# Substitutions in an antibody against a DsrE family protein

The target, a DsrE family protein from Imperialibacter: MEHRIVIQVEHYGSGLTARLADMQADLGAANIEVVLHGEAVRALIGDVQLPLVNSIIACQRALRSQQIDPEQLPAGVQVVPSGLAQIVRRQTEGWAYLKL

The starting antibody Fv, with heavy (HC) and light (LC) chains each numbered sequentially: VH: EVQLQESGPSLVKPSQTLSLTCSVTGDSIDDYQRSWIRKFPGNKLEYMGYIISEDFRYYHPSLKSRISITRDTSKNQYYLQLNSVTTEDTATYYCASNNLEVWGAGTTVTVSS VL: DIVLTQSPATLSVTPGDSVSLSCRASQSVNNLLHWYQQKSHESPRLLIKYASIRASGIPSRFSGSGSGTDFTLSINSVETEDFGMYFCQQFYGKFVTFGGGTKLEIK

The predicted pose of the binder on its target:
């Protein structure tokens, strides 16, 4: 059975990548989607190092409030209009929810 | 299941505007980033751009002066316009969604006199 | 522009062989690299995300490795349905670029 997990990240902390790696090791087959919103979207600008998960999504509302234009993002980074709505959609689809 | 289907003319004359439609079923287009990609003869792929909303779009710099990506959420469709085409715009055009995980079947457009 | 160079351009194999396809970037792309398969008359299919994460539904015989500038797609025991084109794609830079592709064909 493949676990399906949507993870809300509002603050991108230095330990997040390690925590995700540990969780993946403990769970085995997992489909993990990380939704960055709030201040966490700032991790997408500058020298970007994304965690090794199945999907990383940025909230457009958060990007707008952080004054981040599309040209500042790595190309092809997936953006959704609302990170919270994305989290609700995944839970409606039966995904487990975590906040880290 | 999410499905995407491109439609539009298969032949466009030089200097005209290429207009394509992507019809989406299985989700709502205002929920996700929607992209256009093209594949040239010789198997070269080019990412053209995306739309999230009317206020948040990304266009490849080489196309920025000629490209427009728009949407109609009531029809669950989004659109590509490429102005002032030349024979160099002959390609198979794809719409795609969700981090380029889901692609349409593609539509081949030839630009020729 | 970040250039992705795929090698070999063509790889001829017998079903059951194990193969490795190379993608090299002109500058570091960290782990922001995807692999796609495209069979004749089909749309591209995402195989590997972020250099090493199999996309949903992709058989375990496919695996990816590497980071920075050197990336490898491995196929253990090639099956007849695996023949086709393979592309790498980066999204670290200002715009997405794709490699020129490797054609996997039957020997």
């Amino acid at each position: 059975m493949e676990h399906r997990i949507v993870i809300q990240v509002e603050h991108y902390g230095s330990g997040l990548t390690a925590r995700l790696a540990d969780m993946q090791a403990d769970l085995g087959a997992a489909n993990i989607e990380v939704v960055l919103h709030g201040e966490a979207v700032r991790a997408l600008i500058g020298d970007v190092q994304l965690p090794l998960v199945n999907s990383i999504i940025a909230c457009q509302r958060a990007l707008r409030s952080q004054q981040i234009d599309p040209e500042q993002l790595p190309a092809g980074v997936q953006v959704v209009p609302s990170g919270l709505a994305q989290i609700v959609r995944r839970q409606t689809e039966g995904w487990a929810y975590l906040k880290l | 299941e999410v499905q995407l289907q491109e439609s539009g003319p298969s032949l466009v004359k030089p200097s005209q505007t290429l207009s394509l439609t992507c019809s989406v079923t299985g989700d709502s287009i205002d929920d996700y980033q929607r992209s256009w990609i093209r594949k040239f003869p010789g198997n070269k792929l080019e990412y053209m751009g995306y739309i999230i909303s009317e206020d948040f779009r990304y266009y490849h710099p080489s196309l920025k002066s000629r490209i427009s990506i728009t949407r109609d959420t009531s029809k669950n469709q989004y659109y590509l316009q490429l102005n002032s085409v030349t024979t160099e715009d002959t390609a198979t055009y794809y719409c795609a969604s969700n981090n380029l995980e889901v692609w349409g079947a593609g539509t081949t457009v030839t630009v020729s006199s | 522009d970040i250039v992705l160079t795929q090698s070999p351009a063509t790889l001829s194999v017998t079903p059951g062989d194990s193969v490795s396809l190379s993608c090299r970037a002109s500058q570091s792309v960290n782990n922001l690299l995807h692999w796609y398969q495209q069979k004749s008359h089909e749309s591209p299919r995402l195989l590997i995300k972020y250099a090493s994460i199999r996309a949903s539904g992709i058989p375990s015989r496919f695996s990816g490795s590497g980071s920075g500038t050197d990336f490898t797609l491995s196929i253990n025991s090639v099956e007849t349905e695996d023949f086709g084109m393979y592309f790498c794609q980066q999204f670290y830079g200002k715009f997405v670029t794709f490699g020129g592709g490797t054609k996997l064909e039957i020997k």

All structures here are predictions, and every effect on binding is judged from them by computation rather than measured.

## Round 1: HC asparagine 99 to glycine, LC glycine 93 to arginine, LC phenylalanine 95 to proline

Q: How does this variant compare with the starting design?

A: The modelled interface is about as good, and the starting design remains the incumbent. HC Gly99 only grazes target Gln78, where asparagine packed, and both LC positions lose touch with target Ala75. LC Lys94 may compensate by newly packing against Ala75 and hydrogen bonding to the backbone of target Pro70.

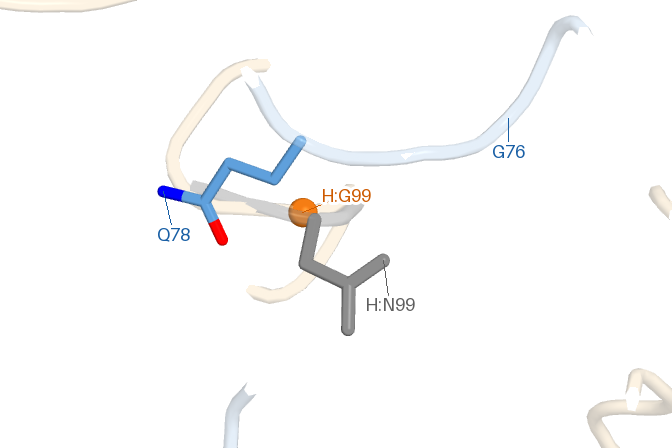
HC asparagine 99 (old side chain, gray) to glycine (new, orange), with target Gly76 and Gln78 (blue). These views use one predicted model apiece and draw its polar contacts as dashes; only those that persist from model to model count as bonds in the text.

## Round 2: LC tyrosine 92 to glycine

Q: What follows from removing this side chain?

A: The modelled interface deteriorates sharply, so the incumbent stays. LC Tyr92 hydrogen bonds to target Asp47. Losing that bond or loosening the loop could be responsible, but the variant cannot be placed reliably on the target.

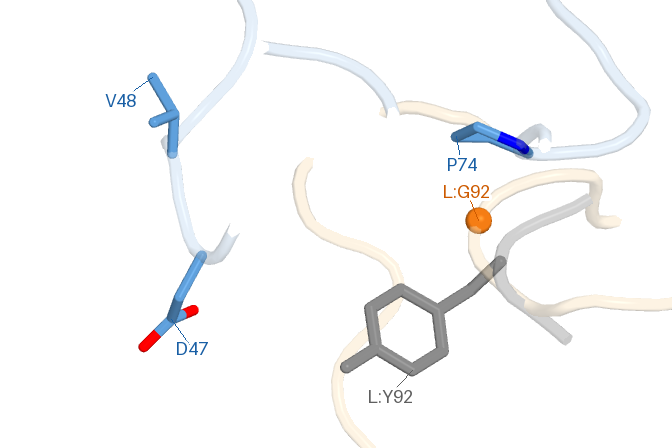
LC tyrosine 92 to glycine, with target Asp47, Val48 and Pro74.

## Round 3: HC isoleucine 52 to serine

Q: How does a small polar residue fare here?

A: A large deterioration of the modelled interface rules it out. HC Ile52 rests against target Val79 and Pro81, a nonpolar patch that serine probably covers poorly, though no dependable pose emerges to confirm this.

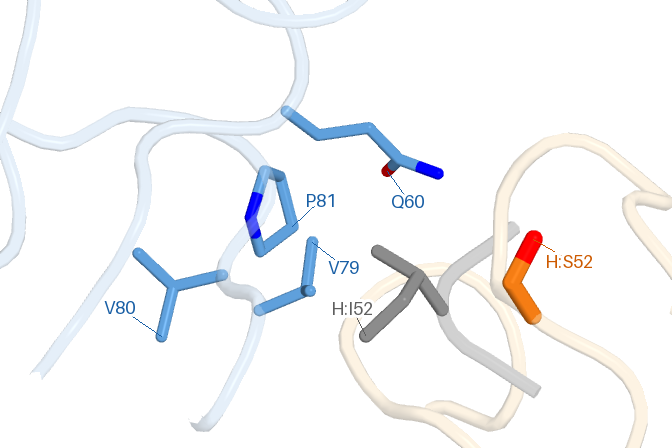
HC isoleucine 52 to serine, with target Gln60, Val79, Val80 and Pro81.

## Round 4: HC aspartate 31 to glutamate

Q: What does a longer acid do?

A: The modelled interface holds level, and aspartate stays. Both acids form a salt bridge with target Arg89, and glutamate's added packing there brings no evident benefit.

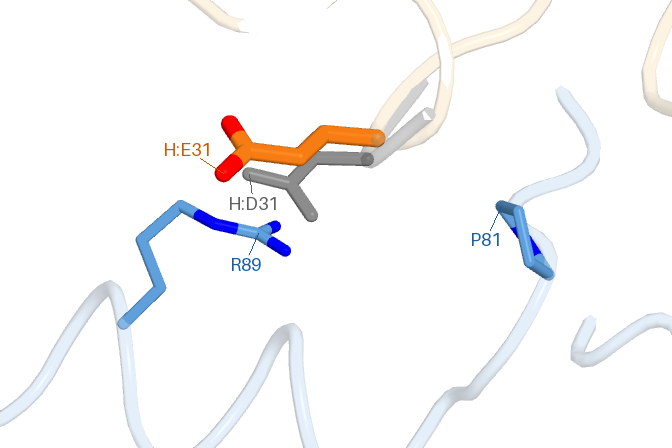
HC aspartate 31 to glutamate, with target Pro81 and Arg89.

## Round 5: LC valine 96 to methionine

Q: Does extra nonpolar reach matter here?

A: It makes little difference to the modelled interface, so valine remains. Methionine extends the packing from target Ala75 to Gly76, while HC Gln33 shifts its hydrogen bond from the backbone of target Val79 to that of Val77.

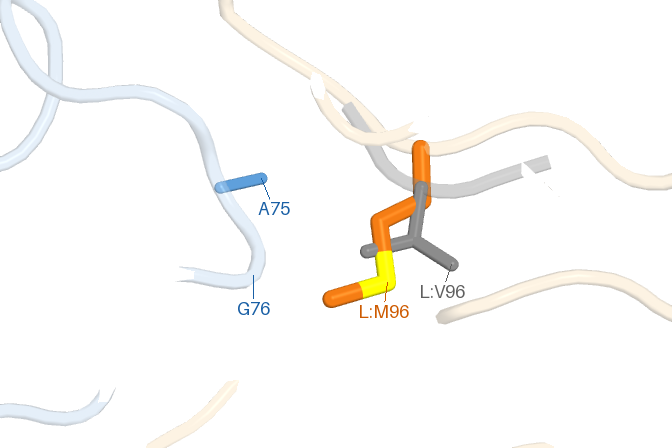
LC valine 96 to methionine, with target Ala75 and Gly76.

## Round 6: HC phenylalanine 56 to tryptophan

Q: What comes of enlarging this ring?

A: The modelled interface improves, and the variant becomes the incumbent. HC Trp56 keeps phenylalanine's contacts with target Gln60, Leu63 and Pro70 and also reaches Arg64 and Asp69. The broader indole probably covers this helix and its adjoining loop more fully.

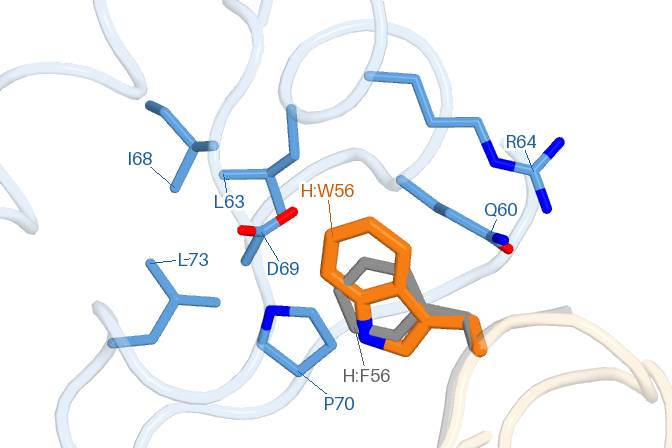
HC phenylalanine 56 to tryptophan, with target Gln60, Leu63, Arg64, Asp69 and Pro70.

## Round 7: HC asparagine 98 to glycine, LC leucine 32 to phenylalanine, LC tyrosine 92 to histidine

Q: How do these substitutions fare together?

A: The modelled interface deteriorates, and none is kept. LC His92 lacks tyrosine's hydrogen bond and packing with target Asp47. LC Phe32 trades target Val48 for Pro74, while HC position 98 stays marginal. Round 2 makes the lost tyrosine a suspect, but its effect is not isolated here.

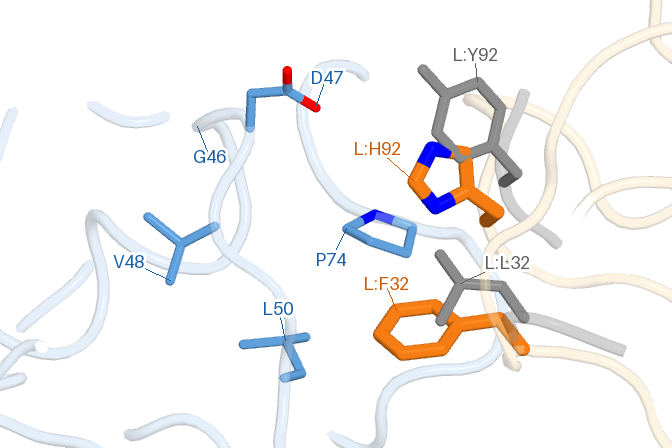
LC leucine 32 to phenylalanine and tyrosine 92 to histidine, with target Asp47, Val48, Leu50 and Pro74.

## Round 8: LC asparagine 30 to arginine, LC tyrosine 50 to phenylalanine, LC tyrosine 92 to methionine

Q: What is the effect of this light-chain trio?

A: The modelled interface deteriorates, leaving the incumbent in place. LC positions 30 and 92 both lose their hydrogen bonds to target Asp47. LC Phe50 merely skims the surface, whereas tyrosine packed against target Leu50 and Ile56. Any of these losses could contribute.

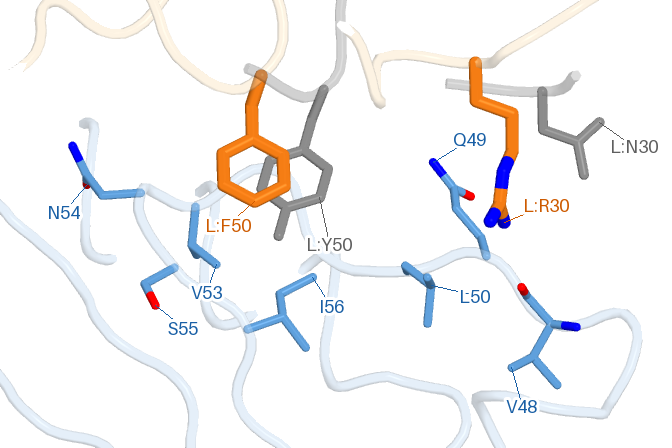
LC tyrosine 50 to phenylalanine and asparagine 30 to arginine, with target Val48, Leu50, Asn54 and Ile56.

## Round 9: HC tyrosine 32 to tryptophan

Q: What does a bigger aromatic do here?

A: Under this substitution the modelled interface deteriorates, so tyrosine stays. Tryptophan adds target Ile57 and Gln78 to the packing against Val80 and Gln86, but gives up the hydrogen bond to Gln86. HC Asp31 also loses a backbone hydrogen bond with target Arg89. Polar fit may matter more here than coverage.

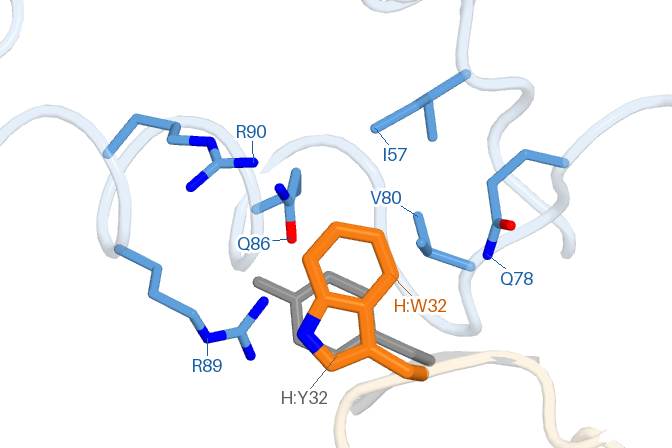
HC tyrosine 32 to tryptophan, with target Ile57, Gln78, Val80, Gln86 and Arg89.

## Round 10: HC asparagine 98 to glutamine

Q: Does lengthening this amide change anything?

A: The modelled interface is much the same, and the incumbent stands. Either amide only brushes target Gln78. HC Asp31 again loses its backbone bond with target Arg89, so that loss alone is unlikely to explain round 9.

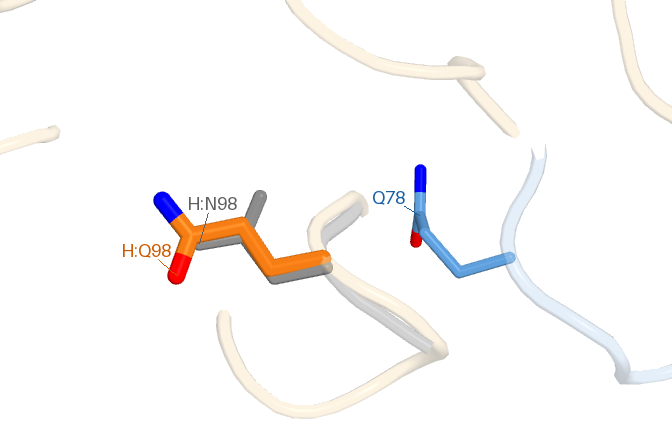
HC asparagine 98 to glutamine, with target Gln78.

## Round 11: HC aspartate 30 to lysine, HC aspartate 31 to phenylalanine, LC asparagine 30 to leucine

Q: What happens when two acids and an amide are replaced?

A: The modelled interface deteriorates, and the set is dropped. HC Phe31 still lies against target Arg89 but cannot form the salt bridge. LC Leu30 forfeits hydrogen bonds to target Asp47 and the Val48 backbone, while HC position 30 remains peripheral. The lost polar pairings are plausible causes, though inseparable here.

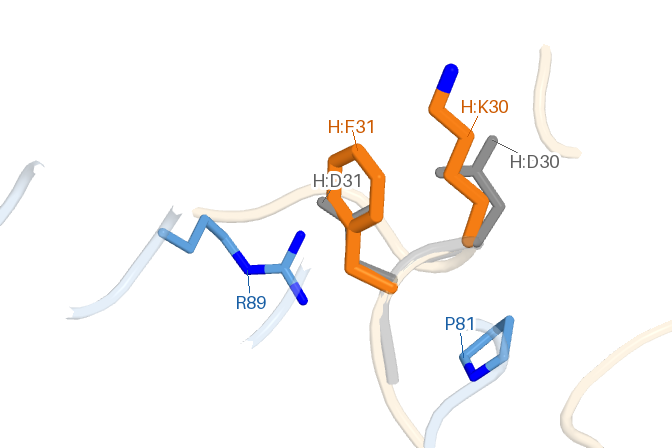
HC aspartate 31 to phenylalanine and aspartate 30 to lysine, with target Pro81 and Arg89.

## Round 12: LC leucine 32 to tryptophan, LC phenylalanine 91 to tyrosine, LC glycine 93 to valine

Q: How do three larger residues fare?

A: The modelled interface deteriorates severely, so the incumbent remains. There, LC Leu32 meets target Val48 and Leu50, and LC Phe91 meets target Pro74, Gly76 and Val77. Added bulk may crowd these loops, but the variant's placement is too uncertain to tell.

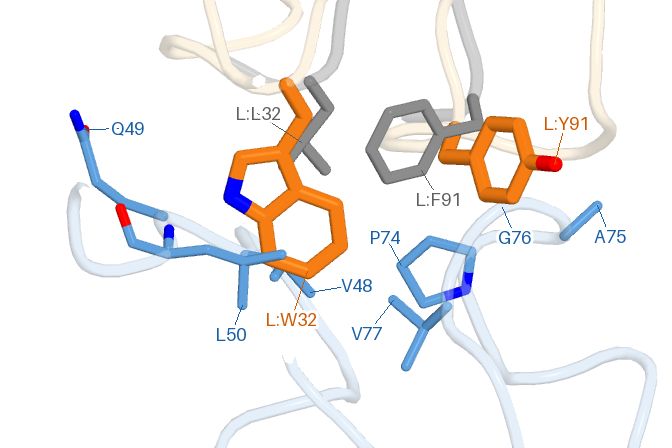
LC leucine 32 to tryptophan and phenylalanine 91 to tyrosine, overlaid on the earlier design's pose, with target Val48, Leu50, Pro74 and Gly76.

## Round 13: HC isoleucine 52 to valine

Q: What does trimming one carbon do?

A: The modelled interface improves, and HC Val52 joins Trp56 in the incumbent. Valine retains contact with target Gln60, Val79 and Pro81 and adds Val80, while HC Asn99 packs against target Gln78. Unlike serine, valine preserves isoleucine's nonpolar branching, and its smaller size may let the target strand settle closer.

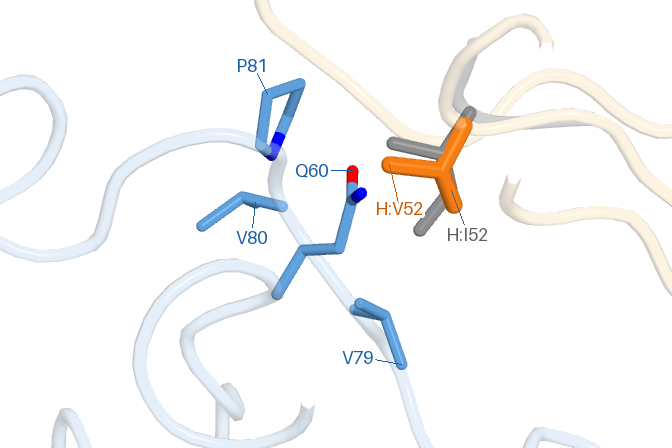
HC isoleucine 52 to valine, with target Gln60, Val79, Val80 and Pro81.

## Round 14: LC phenylalanine 91 to asparagine

Q: How does an amide compare with this ring?

A: The modelled interface comes out about even, and phenylalanine stays. LC Asn91 keeps the packing against target Gly76, adds Ala75, and bonds backbone to backbone with Gly76. Losses elsewhere, including HC Asn99's packing against target Gln78, may offset these gains.

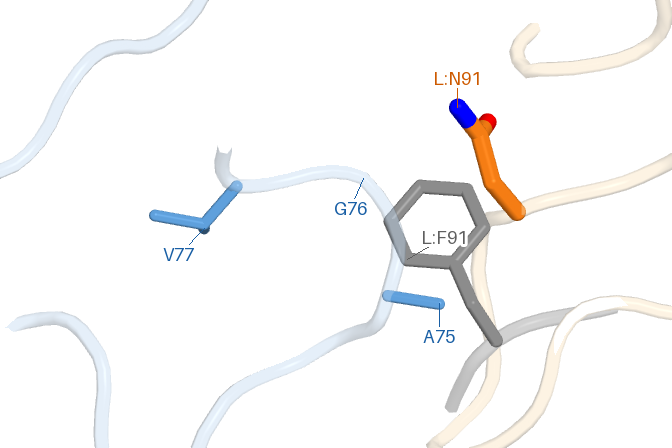
LC phenylalanine 91 to asparagine, with target Ala75, Gly76 and Val77.

## Round 15: HC valine 52 to proline, HC aspartate 55 to leucine, LC serine 52 to tyrosine

Q: Where does this combination stand against the incumbent?

A: The modelled interface deteriorates greatly, and nothing carries forward. Proline could distort the HC loop facing target Val79 to Pro81, and leucine cannot reproduce HC Asp55's hydrogen bond to target Gln60. LC Ser52 has little contact to lose. Without a trustworthy pose, the cause remains conjecture.

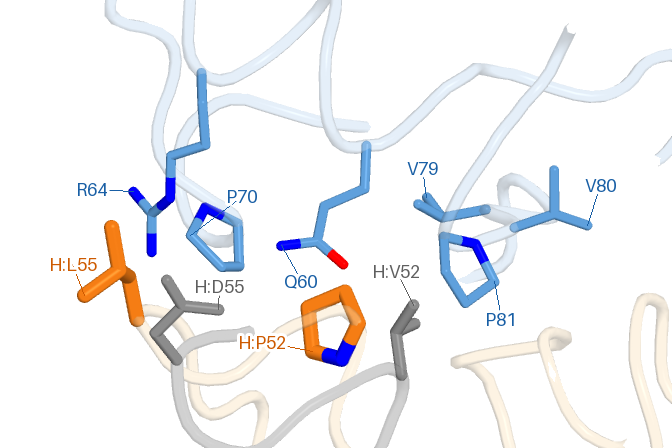
HC valine 52 to proline and aspartate 55 to leucine, overlaid on the earlier design's pose, with target Gln60, Arg64, Val79 and Pro81.

## Round 16: HC asparagine 98 to glutamine

Q: How does this substitution behave alongside HC Val52?

A: Again the modelled interface hardly changes, and asparagine is retained. Contact with target Gln78 stays faint. HC Gln33 gains a backbone hydrogen bond with target Val79, while HC Tyr32 loses its bond to target Arg89.

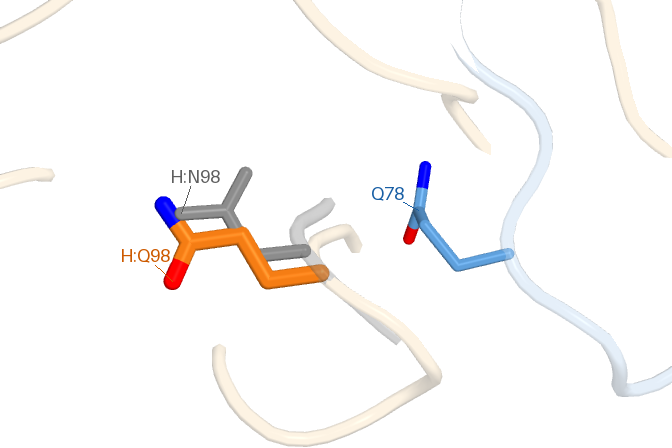
HC asparagine 98 to glutamine, beside target Gln78.

## Round 17: HC valine 52 to leucine

Q: What does a differently branched side chain do?

A: With leucine the modelled interface deteriorates, so valine stays. Both touch the same target residues, so direct contacts do not explain the result. Leucine's shape may shift the pose: HC Asp31 and Tyr32 lose hydrogen bonds with target Arg89, and HC Trp56 leaves target Ile68, although other contacts form.

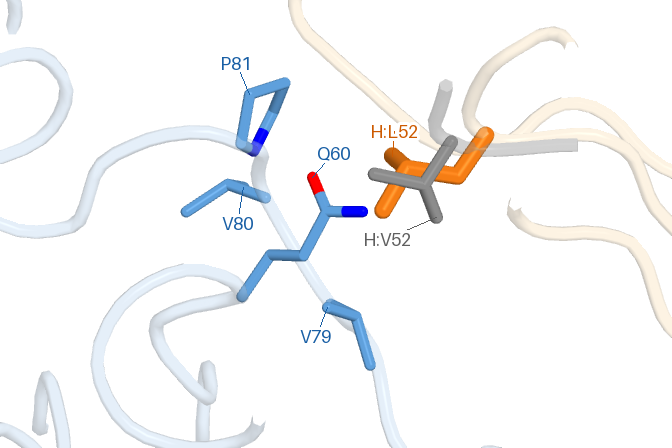
HC valine 52 to leucine, with target Gln60, Val79, Val80 and Pro81.

## Round 18: LC leucine 32 to phenylalanine, LC phenylalanine 91 to asparagine, LC phenylalanine 95 to arginine

Q: What results from adding one ring and removing two?

A: The modelled interface improves, and all three enter the incumbent. LC Phe32 keeps target Leu50 and exchanges Val48 and Pro74 for Ile56. LC Asn91 again adds packing against target Ala75 and a backbone bond with Gly76, while LC position 95 still only grazes Ala75. Asn91 alone made little difference, and Phe32 belonged to a losing set in round 7, so no single substitution earns the credit.

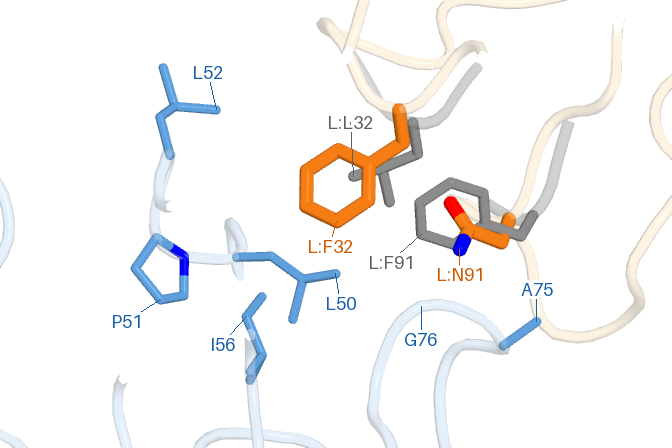
LC leucine 32 to phenylalanine and phenylalanine 91 to asparagine, with the earlier binder overlaid on the variant's pose beside target Leu50, Ile56, Ala75 and Gly76.

## What the predictions favor

The round 18 design is the best overall, with a confidently modelled interface far better than the starting one. It carries HC Val52 and Trp56 and LC Phe32, Asn91 and Arg95.

Its sequence: VH: EVQLQESGPSLVKPSQTLSLTCSVTGDSIDDYQRSWIRKFPGNKLEYMGYIVSEDWRYYHPSLKSRISITRDTSKNQYYLQLNSVTTEDTATYYCASNNLEVWGAGTTVTVSS VL: DIVLTQSPATLSVTPGDSVSLSCRASQSVNNFLHWYQQKSHESPRLLIKYASIRASGIPSRFSGSGSGTDFTLSINSVETEDFGMYFCQQNYGKRVTFGGGTKLEIK

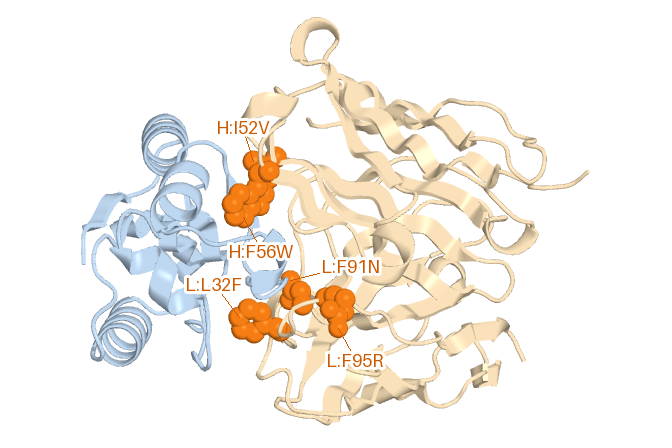
The whole final complex, with the target pale blue, the binder pale orange and side chains that differ from the start as orange spheres.

The predictions most clearly favor a compact, beta-branched, nonpolar residue at HC 52, against target Val79 to Pro81, and a broad aromatic at HC 56, against the stretch from target Gln60 to Pro70. Around these they favor an acid at HC 31 for target Arg89, with tyrosine beside it at HC 32. HC Gln33 and Asn99 hydrogen bond with target Gln78, HC Ser53 bonds with target Gln60, and HC Lys64 pairs with target Glu71.

On the light chain, they favor Phe32, Asn91 and Arg95 as a set, placing a ring against target Leu50 and Ile56 and the binder's backbone along target Ala75 and Gly76. They also favor keeping LC Tyr92: every variant lacking it fares worse, although it is not among the final model's main contacts.

The predictions argue against serine or leucine at HC 52, tryptophan at HC 32 and glycine at LC 92. With less certainty about the individual causes, they also disfavor removing polar partners of target Asp47 and Arg89, or enlarging LC 32, 91 and 93 together.